Target, a BlaI/MecI/CopY family transcriptional regulator from Oscillospiraceae: MKKTALTKSESEVMYLLWHTDRALSAAEMVALSPQKTWKDSYIHLMVNSLLKKGMITPAGFVKTLRNYARTFAPCMTEEEYAQLQLRDTTIQDPALVAPFLSAMIDTADDPASMIDELIAMLQKKREKLAAKKQT

Starting nanobody, numbered sequentially along the chain: QVKLQESGGGLVQPGGSLRLSCASSVPDVIFYVVGWYRQAPGKQRELVAGIGRGGSAVYADSVKGRFTISRDDAKNTVFLQMNSLTTEDTAVYYCNAEIEYRGTIDEYWGQGTQVTVSS

The predicted pose of the binder on its target:
Amino acid sequence: MKKTALTKSESEVMYLLWHTDRALSAAEMVALSPQKTWKDSYIHLMVNSLLKKGMITPAGFVKTLRNYARTFAPCMTEEEYAQLQLRDTTIQDPALVAPFLSAMIDTADDPASMIDELIAMLQKKREKLAAKKQT
Amino acid sequence: QVKLQESGGGLVQPGGSLRLSCASSVPDVIFYVVGWYRQAPGKQRELVAGIGRGGSAVYADSVKGRFTISRDDAKNTVFLQMNSLTTEDTAVYYCNAEIEYRGTIDEYWGQGTQVTVSS
């Protein structure tokens, strides 16, 4: 697994791929990104960049109007990528986690929604830890 | 130095069968996505069959039920079994693959193999 910085546009593409339940072609990445910050013509450069960075691999084919297009899938989960990013940050100190999360919430477009999602995630992790104690 | 080599083409009568193979010229490669394409005289190259890394296969409508693509990852070889051949299947057949070699994934084309269906 490669630890590599993503551009803003590349992060948008990876987010789409992680949140779609199938591999996507370049054309599908464009079509499923209506609020994108990048021009349609850049998709092939971004796919090539993500391939070089080891973030995606070729996966298969999907039907198009003309024939079939090649599809791509992530090489790692969103959580695995987040873990790689965290290894090189100051958040490695647990004492800094709470202030960092507070700052993220303060700058969010929808802080209440972010809080609800964090509560759900934390409850799920707590349940996994309780299950381990019973073994 | 990675090259794809097709084999198994030739002359066959209508209703006959052929089995095409596609292999890497070097060992220690990983095949990702592989496709068989064909080009008849005066026509554009078209995808005949494709197979993804997980083994999912797709087929052109004109060959469904007659052609089968398969892969043997242990031998780094991909096959196209062609049954019930007609004169419409006459073309040069090309293997195309995305291959990882020494940590890099690139696309490769074979030189092509002629398939001729004629009485």

All structures and binding changes here are computed by a model, not measured.

## Candidate 1: positions 32 and 59

Tyr32Arg/Tyr59Asn gives a predicted loss against the starting design, which remains the current lead. In the lead, Tyr32 of the binder's CDR1 loop rests against target Thr57 and Pro58, while Tyr59 in CDR2 hydrogen-bonds through its backbone to target Tyr68. The candidate cannot be placed reliably, so its contacts are unknown. Because a backbone bond need not depend on the side chain, losing the ring at 32 is the simpler explanation, although neither swap is tested alone.

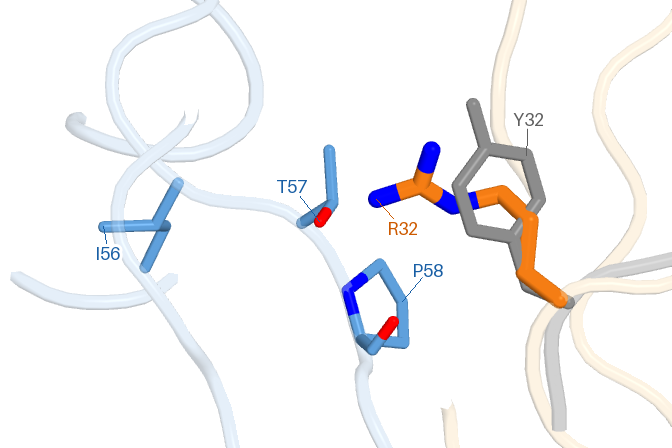
Tyr32Arg overlaid on the lead's pose, with the old side chain gray, the new one orange, and target Ile56, Thr57 and Pro58 blue. In every panel, a dashed line is a polar contact in that particular model; a bond that most other predictions lack is treated as absent in the text.

## Candidate 2: positions 59 and 98

With Tyr59Ile/Glu98Arg, predicted affinity decreases sharply. Glu98 in CDR3 originally touches target Pro58 and forms a salt bridge with target Arg70. No dependable pose emerges, but arginine would bring a positive charge toward another one, probably turning attraction into repulsion. The swap at 59 may add to the cost.

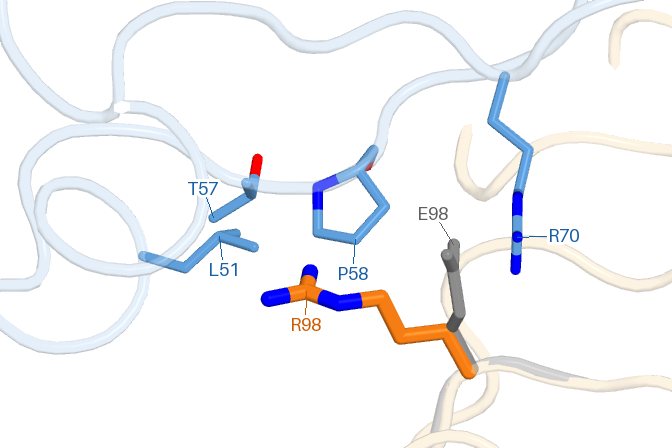
Glu98Arg superimposed on the lead's pose beside target Leu51, Thr57, Pro58 and Arg70.

## Candidate 3: positions 34 and 52

Val34Leu/Gly52Val is computed to be strongly unfavorable. Val34 in CDR1 only grazes target Phe61, and Gly52 in CDR2 lies at the fringe of target Ala59 and Gly60. These light contacts do not explain so large a loss, and the new binding geometry is uncertain. The added bulk may distort the binder's loops or crowd the target strand.

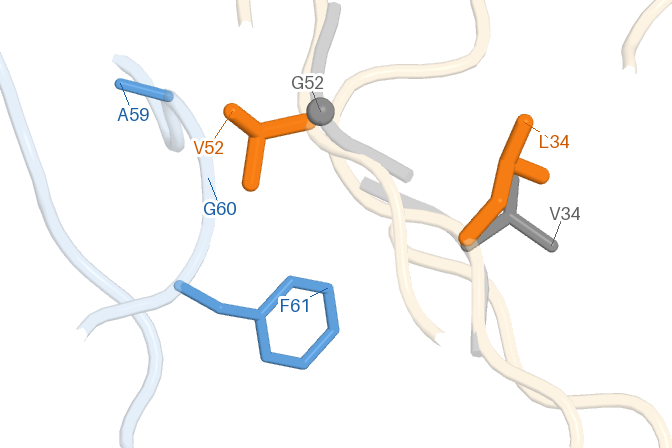
Gly52Val and Val34Leu laid onto the lead's pose near target Ala59, Gly60 and Phe61.

## Candidate 4: positions 33 and 35

Val33Pro/Gly35Asn, both in CDR1, produces a large predicted loss. Binder Val33 lies along the target strand from Pro58 to Phe61, and binder Gly35 just reaches that phenylalanine. The model finds no convincing placement for the candidate. Proline restricts the backbone and removes its amide hydrogen, while asparagine adds polar bulk near an aromatic ring, so either could spoil the fit.

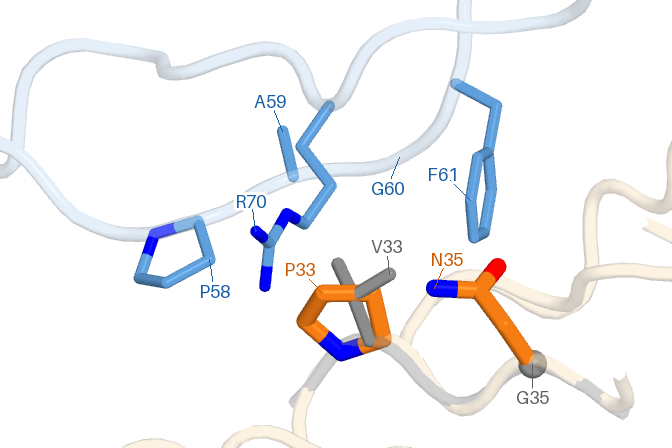
Val33Pro and Gly35Asn overlaid on the lead's pose, with target Pro58 through Phe61 and Arg70.

## Candidate 5: positions 32 and 98

The predicted effect of Tyr32Arg/Glu98Arg is strongly negative. The binder gives up both the ring against target Thr57 and Pro58 and the acid paired with target Arg70, and its pose is unresolved. Both candidates carrying Arg98 fare very poorly, which supports the inference that positive charge is unwelcome there.

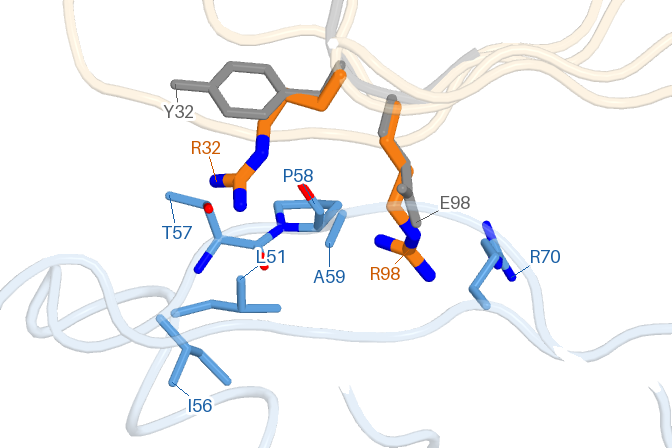
Glu98Arg and Tyr32Arg superimposed on the lead's pose around target Thr57, Pro58 and Arg70.

## Candidate 6: positions 32 and 33

Predicted affinity decreases steeply for Tyr32Lys/Val33Asp, so the starting design is still the current lead. Two CDR1 residues that cover target Thr57 through Phe61 become charged, and no trustworthy complex results. This stretch of the target is largely nonpolar and probably offers little to repay stripping water from charged groups.

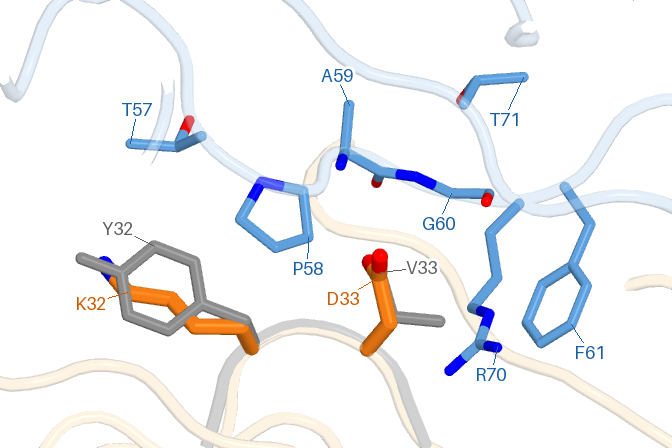
Val33Asp and Tyr32Lys laid onto the lead's pose along target Thr57 through Phe61, with Arg70 and Thr71.

## Candidate 7: positions 98 and 106

Glu98Asp/Asp106Asn, both in CDR3, yields a predicted gain and becomes the current lead. Asp98 keeps the contact with target Pro58 and the salt bridge to target Arg70, using a side chain one carbon shorter. Binder residue 106 has no persistent target contact before or after. Elsewhere, binder Glu107 now lies against target Arg70 as well as pairing with its charge, while binder Arg53 loses a backbone hydrogen bond to target Ala59. The shorter acid may let CDR3 settle around the arginine, though an indirect effect of Asn106 is also possible.

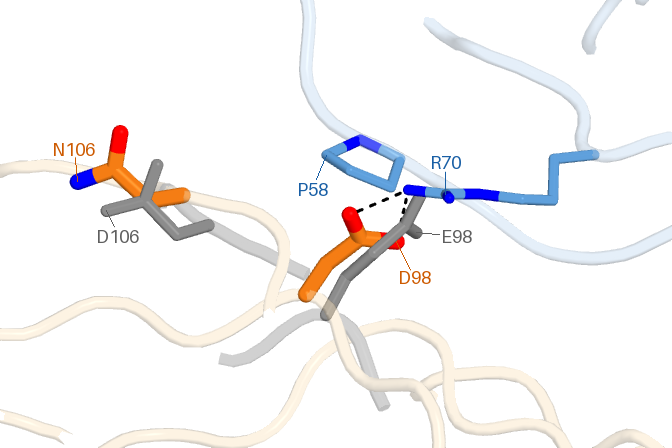
Glu98Asp and Asp106Asn, shown with target Pro58 and Arg70.

## Candidate 8: positions 52 and 98

Gly52Ala/Asp98Gln is computed to be unfavorable and is not retained. Binder Ala52 skims target Ala59 and Gly60 much as glycine does. Binder Gln98 still meets target Pro58 but, being neutral, forms no salt bridge with target Arg70, and the close packing of binder Glu107 against that arginine disappears too. The weakened hold on the arginine is the likelier cause.

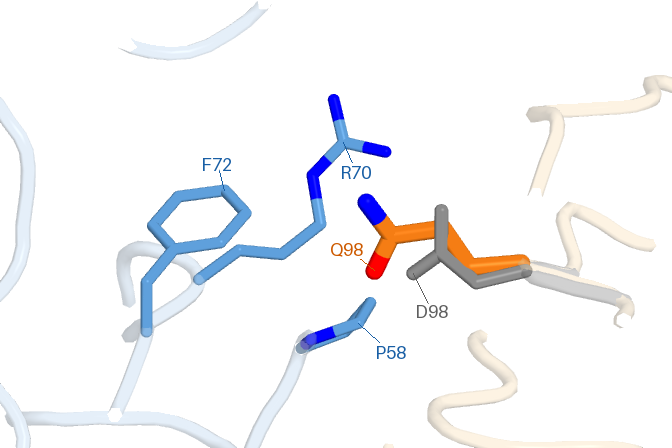
Asp98Gln beside target Pro58, Arg70 and Phe72.

## Candidate 9: positions 32 and 33

With Tyr32His/Val33Thr, predicted affinity increases, and both swaps carry forward. The CDR1 footprint narrows: His32 keeps target Pro58 but not Thr57, and Thr33 keeps only target Phe61. Binder Ile105 also loses touch with target Thr57. In exchange, framework Leu47 gains a backbone hydrogen bond to target Asn67, and Thr104 in CDR3 meets target Lys52. Histidine preserves a flat ring and threonine preserves valine's branched shape, which may permit a small adjustment that benefits other parts of the interface.

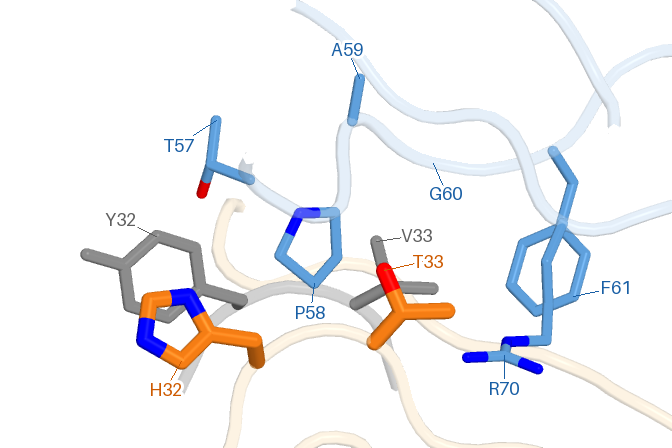
Val33Thr and Tyr32His with target Thr57 through Phe61 and Arg70.

## Candidate 10: positions 50 and 51

Gly50Ala/Ile51Leu brings a large predicted loss relative to the new lead. Both original CDR2 residues make only glancing contact with target Phe61, and the candidate's placement is unreliable. The contacts do not account for the size of the effect. One possibility is that binder Gly50 leaves room for the target's ring that even a methyl group would take away.

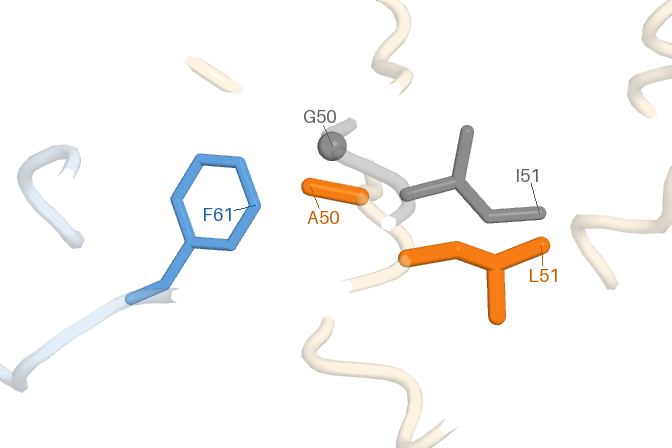
Gly50Ala and Ile51Leu next to target Phe61.

## Candidate 11: positions 33 and 107

For Thr33Glu/Glu107Leu, the predicted effect is strongly negative. In the current lead, Thr33 sits against target Phe61, while Glu107 hydrogen-bonds to target Asn48 and forms a closely packed salt bridge with target Arg70. The new contacts cannot be assigned. Leucine can make neither polar interaction, however, and glutamate at 33 would put a charge against a nonpolar surface, so both swaps plausibly contribute.

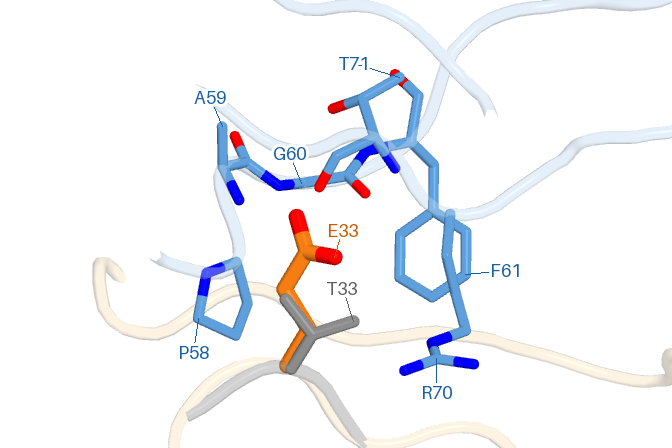
Thr33Glu overlaid on the lead's pose near target Pro58 through Phe61, Arg70 and Thr71.

## Candidate 12: positions 33 and 98

Thr33Asn/Asp98Ser results in a predicted loss. The binder shifts, and its Asn33 now reaches target Pro58 and Ala59 as well as Phe61, with a hydrogen bond to the backbone of target Gly60. Binder Ser98 hydrogen-bonds to target Thr57 and the Pro58 backbone, but the salt bridge from this position to target Arg70 is gone.

Binder Tyr37 and Arg53 pick up target Arg70 and Ala59, respectively, whereas binder His32 and Ile105 leave target Pro58 and binder Thr104 leaves target Lys52. The new hydrogen bonds apparently do not make up for the lost charge pair and packing.

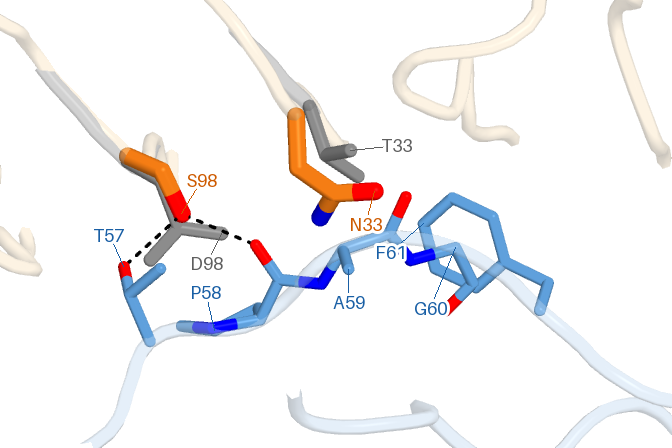
Thr33Asn and Asp98Ser along target Thr57 through Phe61, with the old binder laid onto the new pose.

## Candidate 13: positions 50 and 98

Predicted affinity decreases greatly with Gly50Ser/Asp98Gly. Glycine at 98 removes the side chain that engages target Pro58 and Arg70 and may loosen CDR3, while serine at 50 adds a polar group near target Phe61. The model does not settle on a binding mode, so both explanations remain tentative.

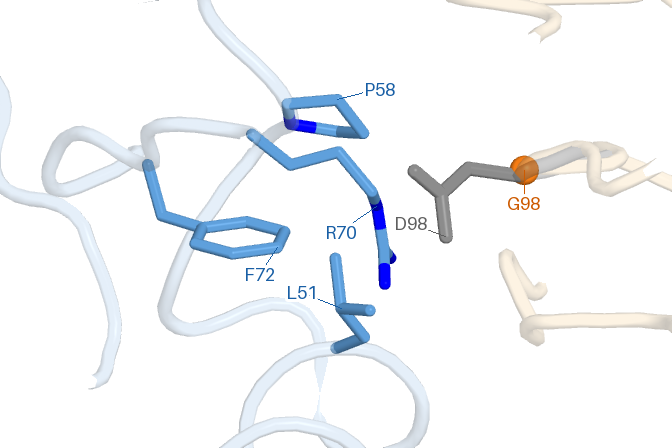
Asp98Gly superimposed on the lead's pose with target Leu51, Pro58, Arg70 and Phe72.

## Candidate 14: positions 98 and 107

Asp98Asn/Glu107Gln is computed to be highly unfavorable. Both CDR3 acids that pair with target Arg70 become amides of nearly the same size, and the pose becomes doubtful. Since shape and some hydrogen-bonding ability are preserved, this is the clearest indication that negative charge itself matters, although it does not separate the two positions.

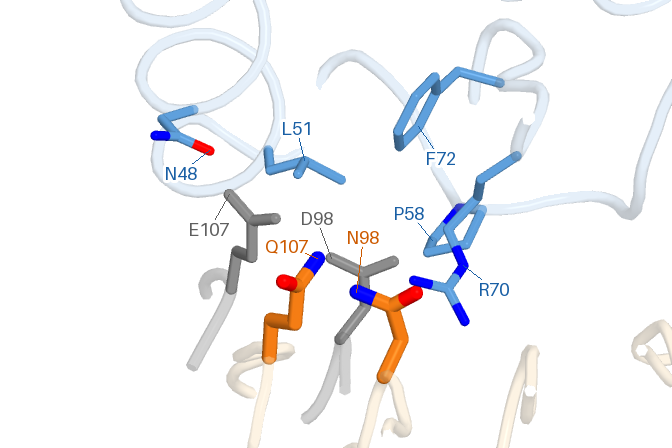
Asp98Asn and Glu107Gln among target Asn48, Leu51, Pro58, Arg70 and Phe72.

## Candidate 15: positions 50 and 51

Gly50Asp/Ile51Phe leads to a large predicted loss. Two CDR2 residues at the edge of target Phe61 give way to an acid and a bulky ring, and no credible arrangement is found. All three replacements of binder Gly50 accompany large losses, which suggests a tight space, though each comes with a second swap.

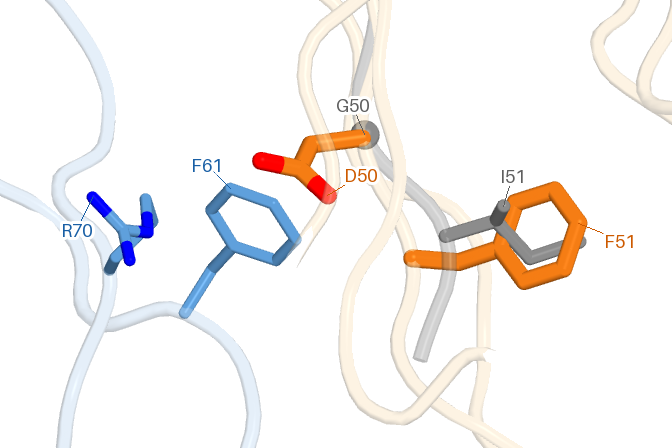
Gly50Asp and Ile51Phe laid onto the lead's pose near target Phe61 and Arg70.

## Candidate 16: positions 51 and 98

The predicted effect of Ile51Val/Asp98Glu is negative, leaving candidate 9 as the current lead. Binder Val51 brushes target Phe61 as isoleucine does. Binder Glu98 retains target Pro58 and the salt bridge to Arg70, and adds packing against that arginine, so lost contacts do not explain the result. Together with candidate 7, it suggests a preference for the shorter acid, although valine could also weaken the binder's internal packing.

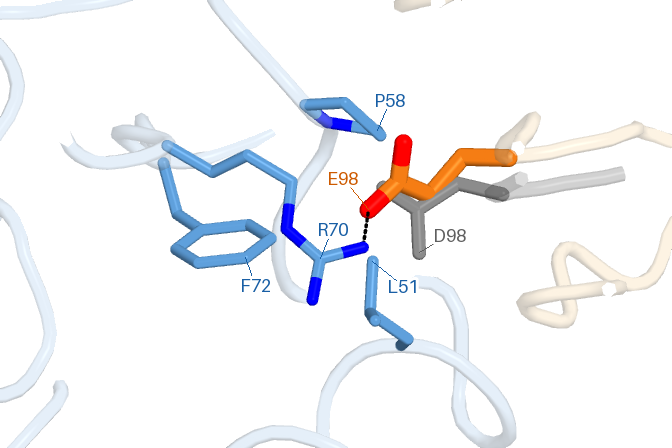
Asp98Glu with target Leu51, Pro58, Arg70 and Phe72.

## Candidate 17: positions 52 and 100

Gly52Asp/Glu100Gln gives a predicted gain, and both swaps are kept. Binder Gly52 has no lasting target contact in the preceding lead, whereas Asp52 lightly touches target Ala59, Gly60 and Phe61. Residue 100 in CDR3 makes no consistent contact in either form. These small differences leave the gain unexplained, but they show that position 52 can accept a side chain despite the losses seen with valine and alanine.

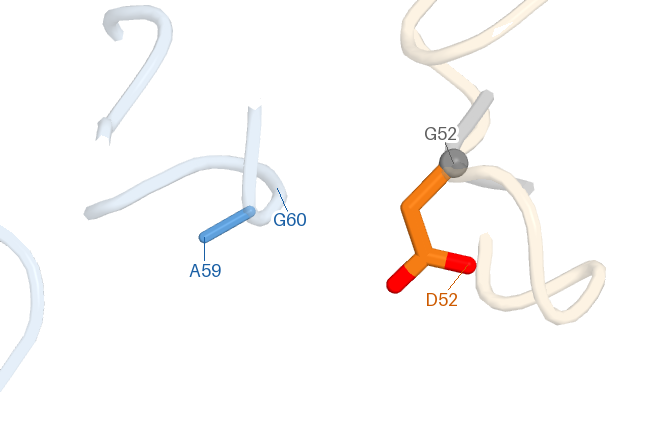
Gly52Asp beside target Ala59 and Gly60.

## The resulting design and the target's preferences

Candidate 17 is the best design overall. It carries Tyr32His/Val33Thr/Gly52Asp/Glu98Asp/Glu100Gln/Asp106Asn and shows a large predicted gain over the start, with moderate confidence in the modelled interface.

Final sequence: QVKLQESGGGLVQPGGSLRLSCASSVPDVIFHTVGWYRQAPGKQRELVAGIDRGGSAVYADSVKGRFTISRDDAKNTVFLQMNSLTTEDTAVYYCNADIQYRGTINEYWGQGTQVTVSS

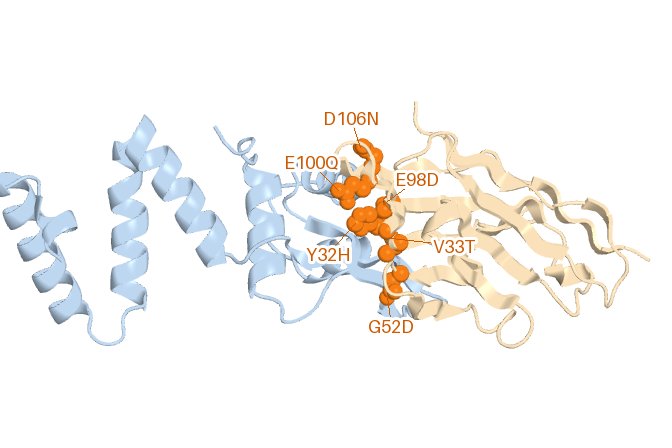
The whole final complex, with the target pale blue, the binder pale orange and side chains that differ from the start as orange spheres.

The predictions favor a binder that meets target Arg70 with two acids, aspartate at 98 and glutamate at 107, and covers the target strand from Pro58 to Phe61 with uncharged side chains. A ring at 32, a small branched residue at 33 and the nonpolar Ile105 gather around target Pro58, with histidine and threonine the preferred pair at 32 and 33. Binder Leu47 and Val58 provide a hydrophobic surface for target Phe61 and Tyr68, binder Thr104 meets target Lys52, and binder Asp61 forms a salt bridge with target Lys63. Those four residues and Ile105 are never swapped, so their value is inferred from the modelled contacts alone.

The predictions disfavor neutralizing or reversing the charge facing target Arg70, placing arginine or lysine at binder position 32, placing an acid or proline at 33, and replacing the glycine at 50. Because every candidate changes two residues, these preferences are firmest where they recur with different partners, as they do for the acid at 98 and the glycine at 50.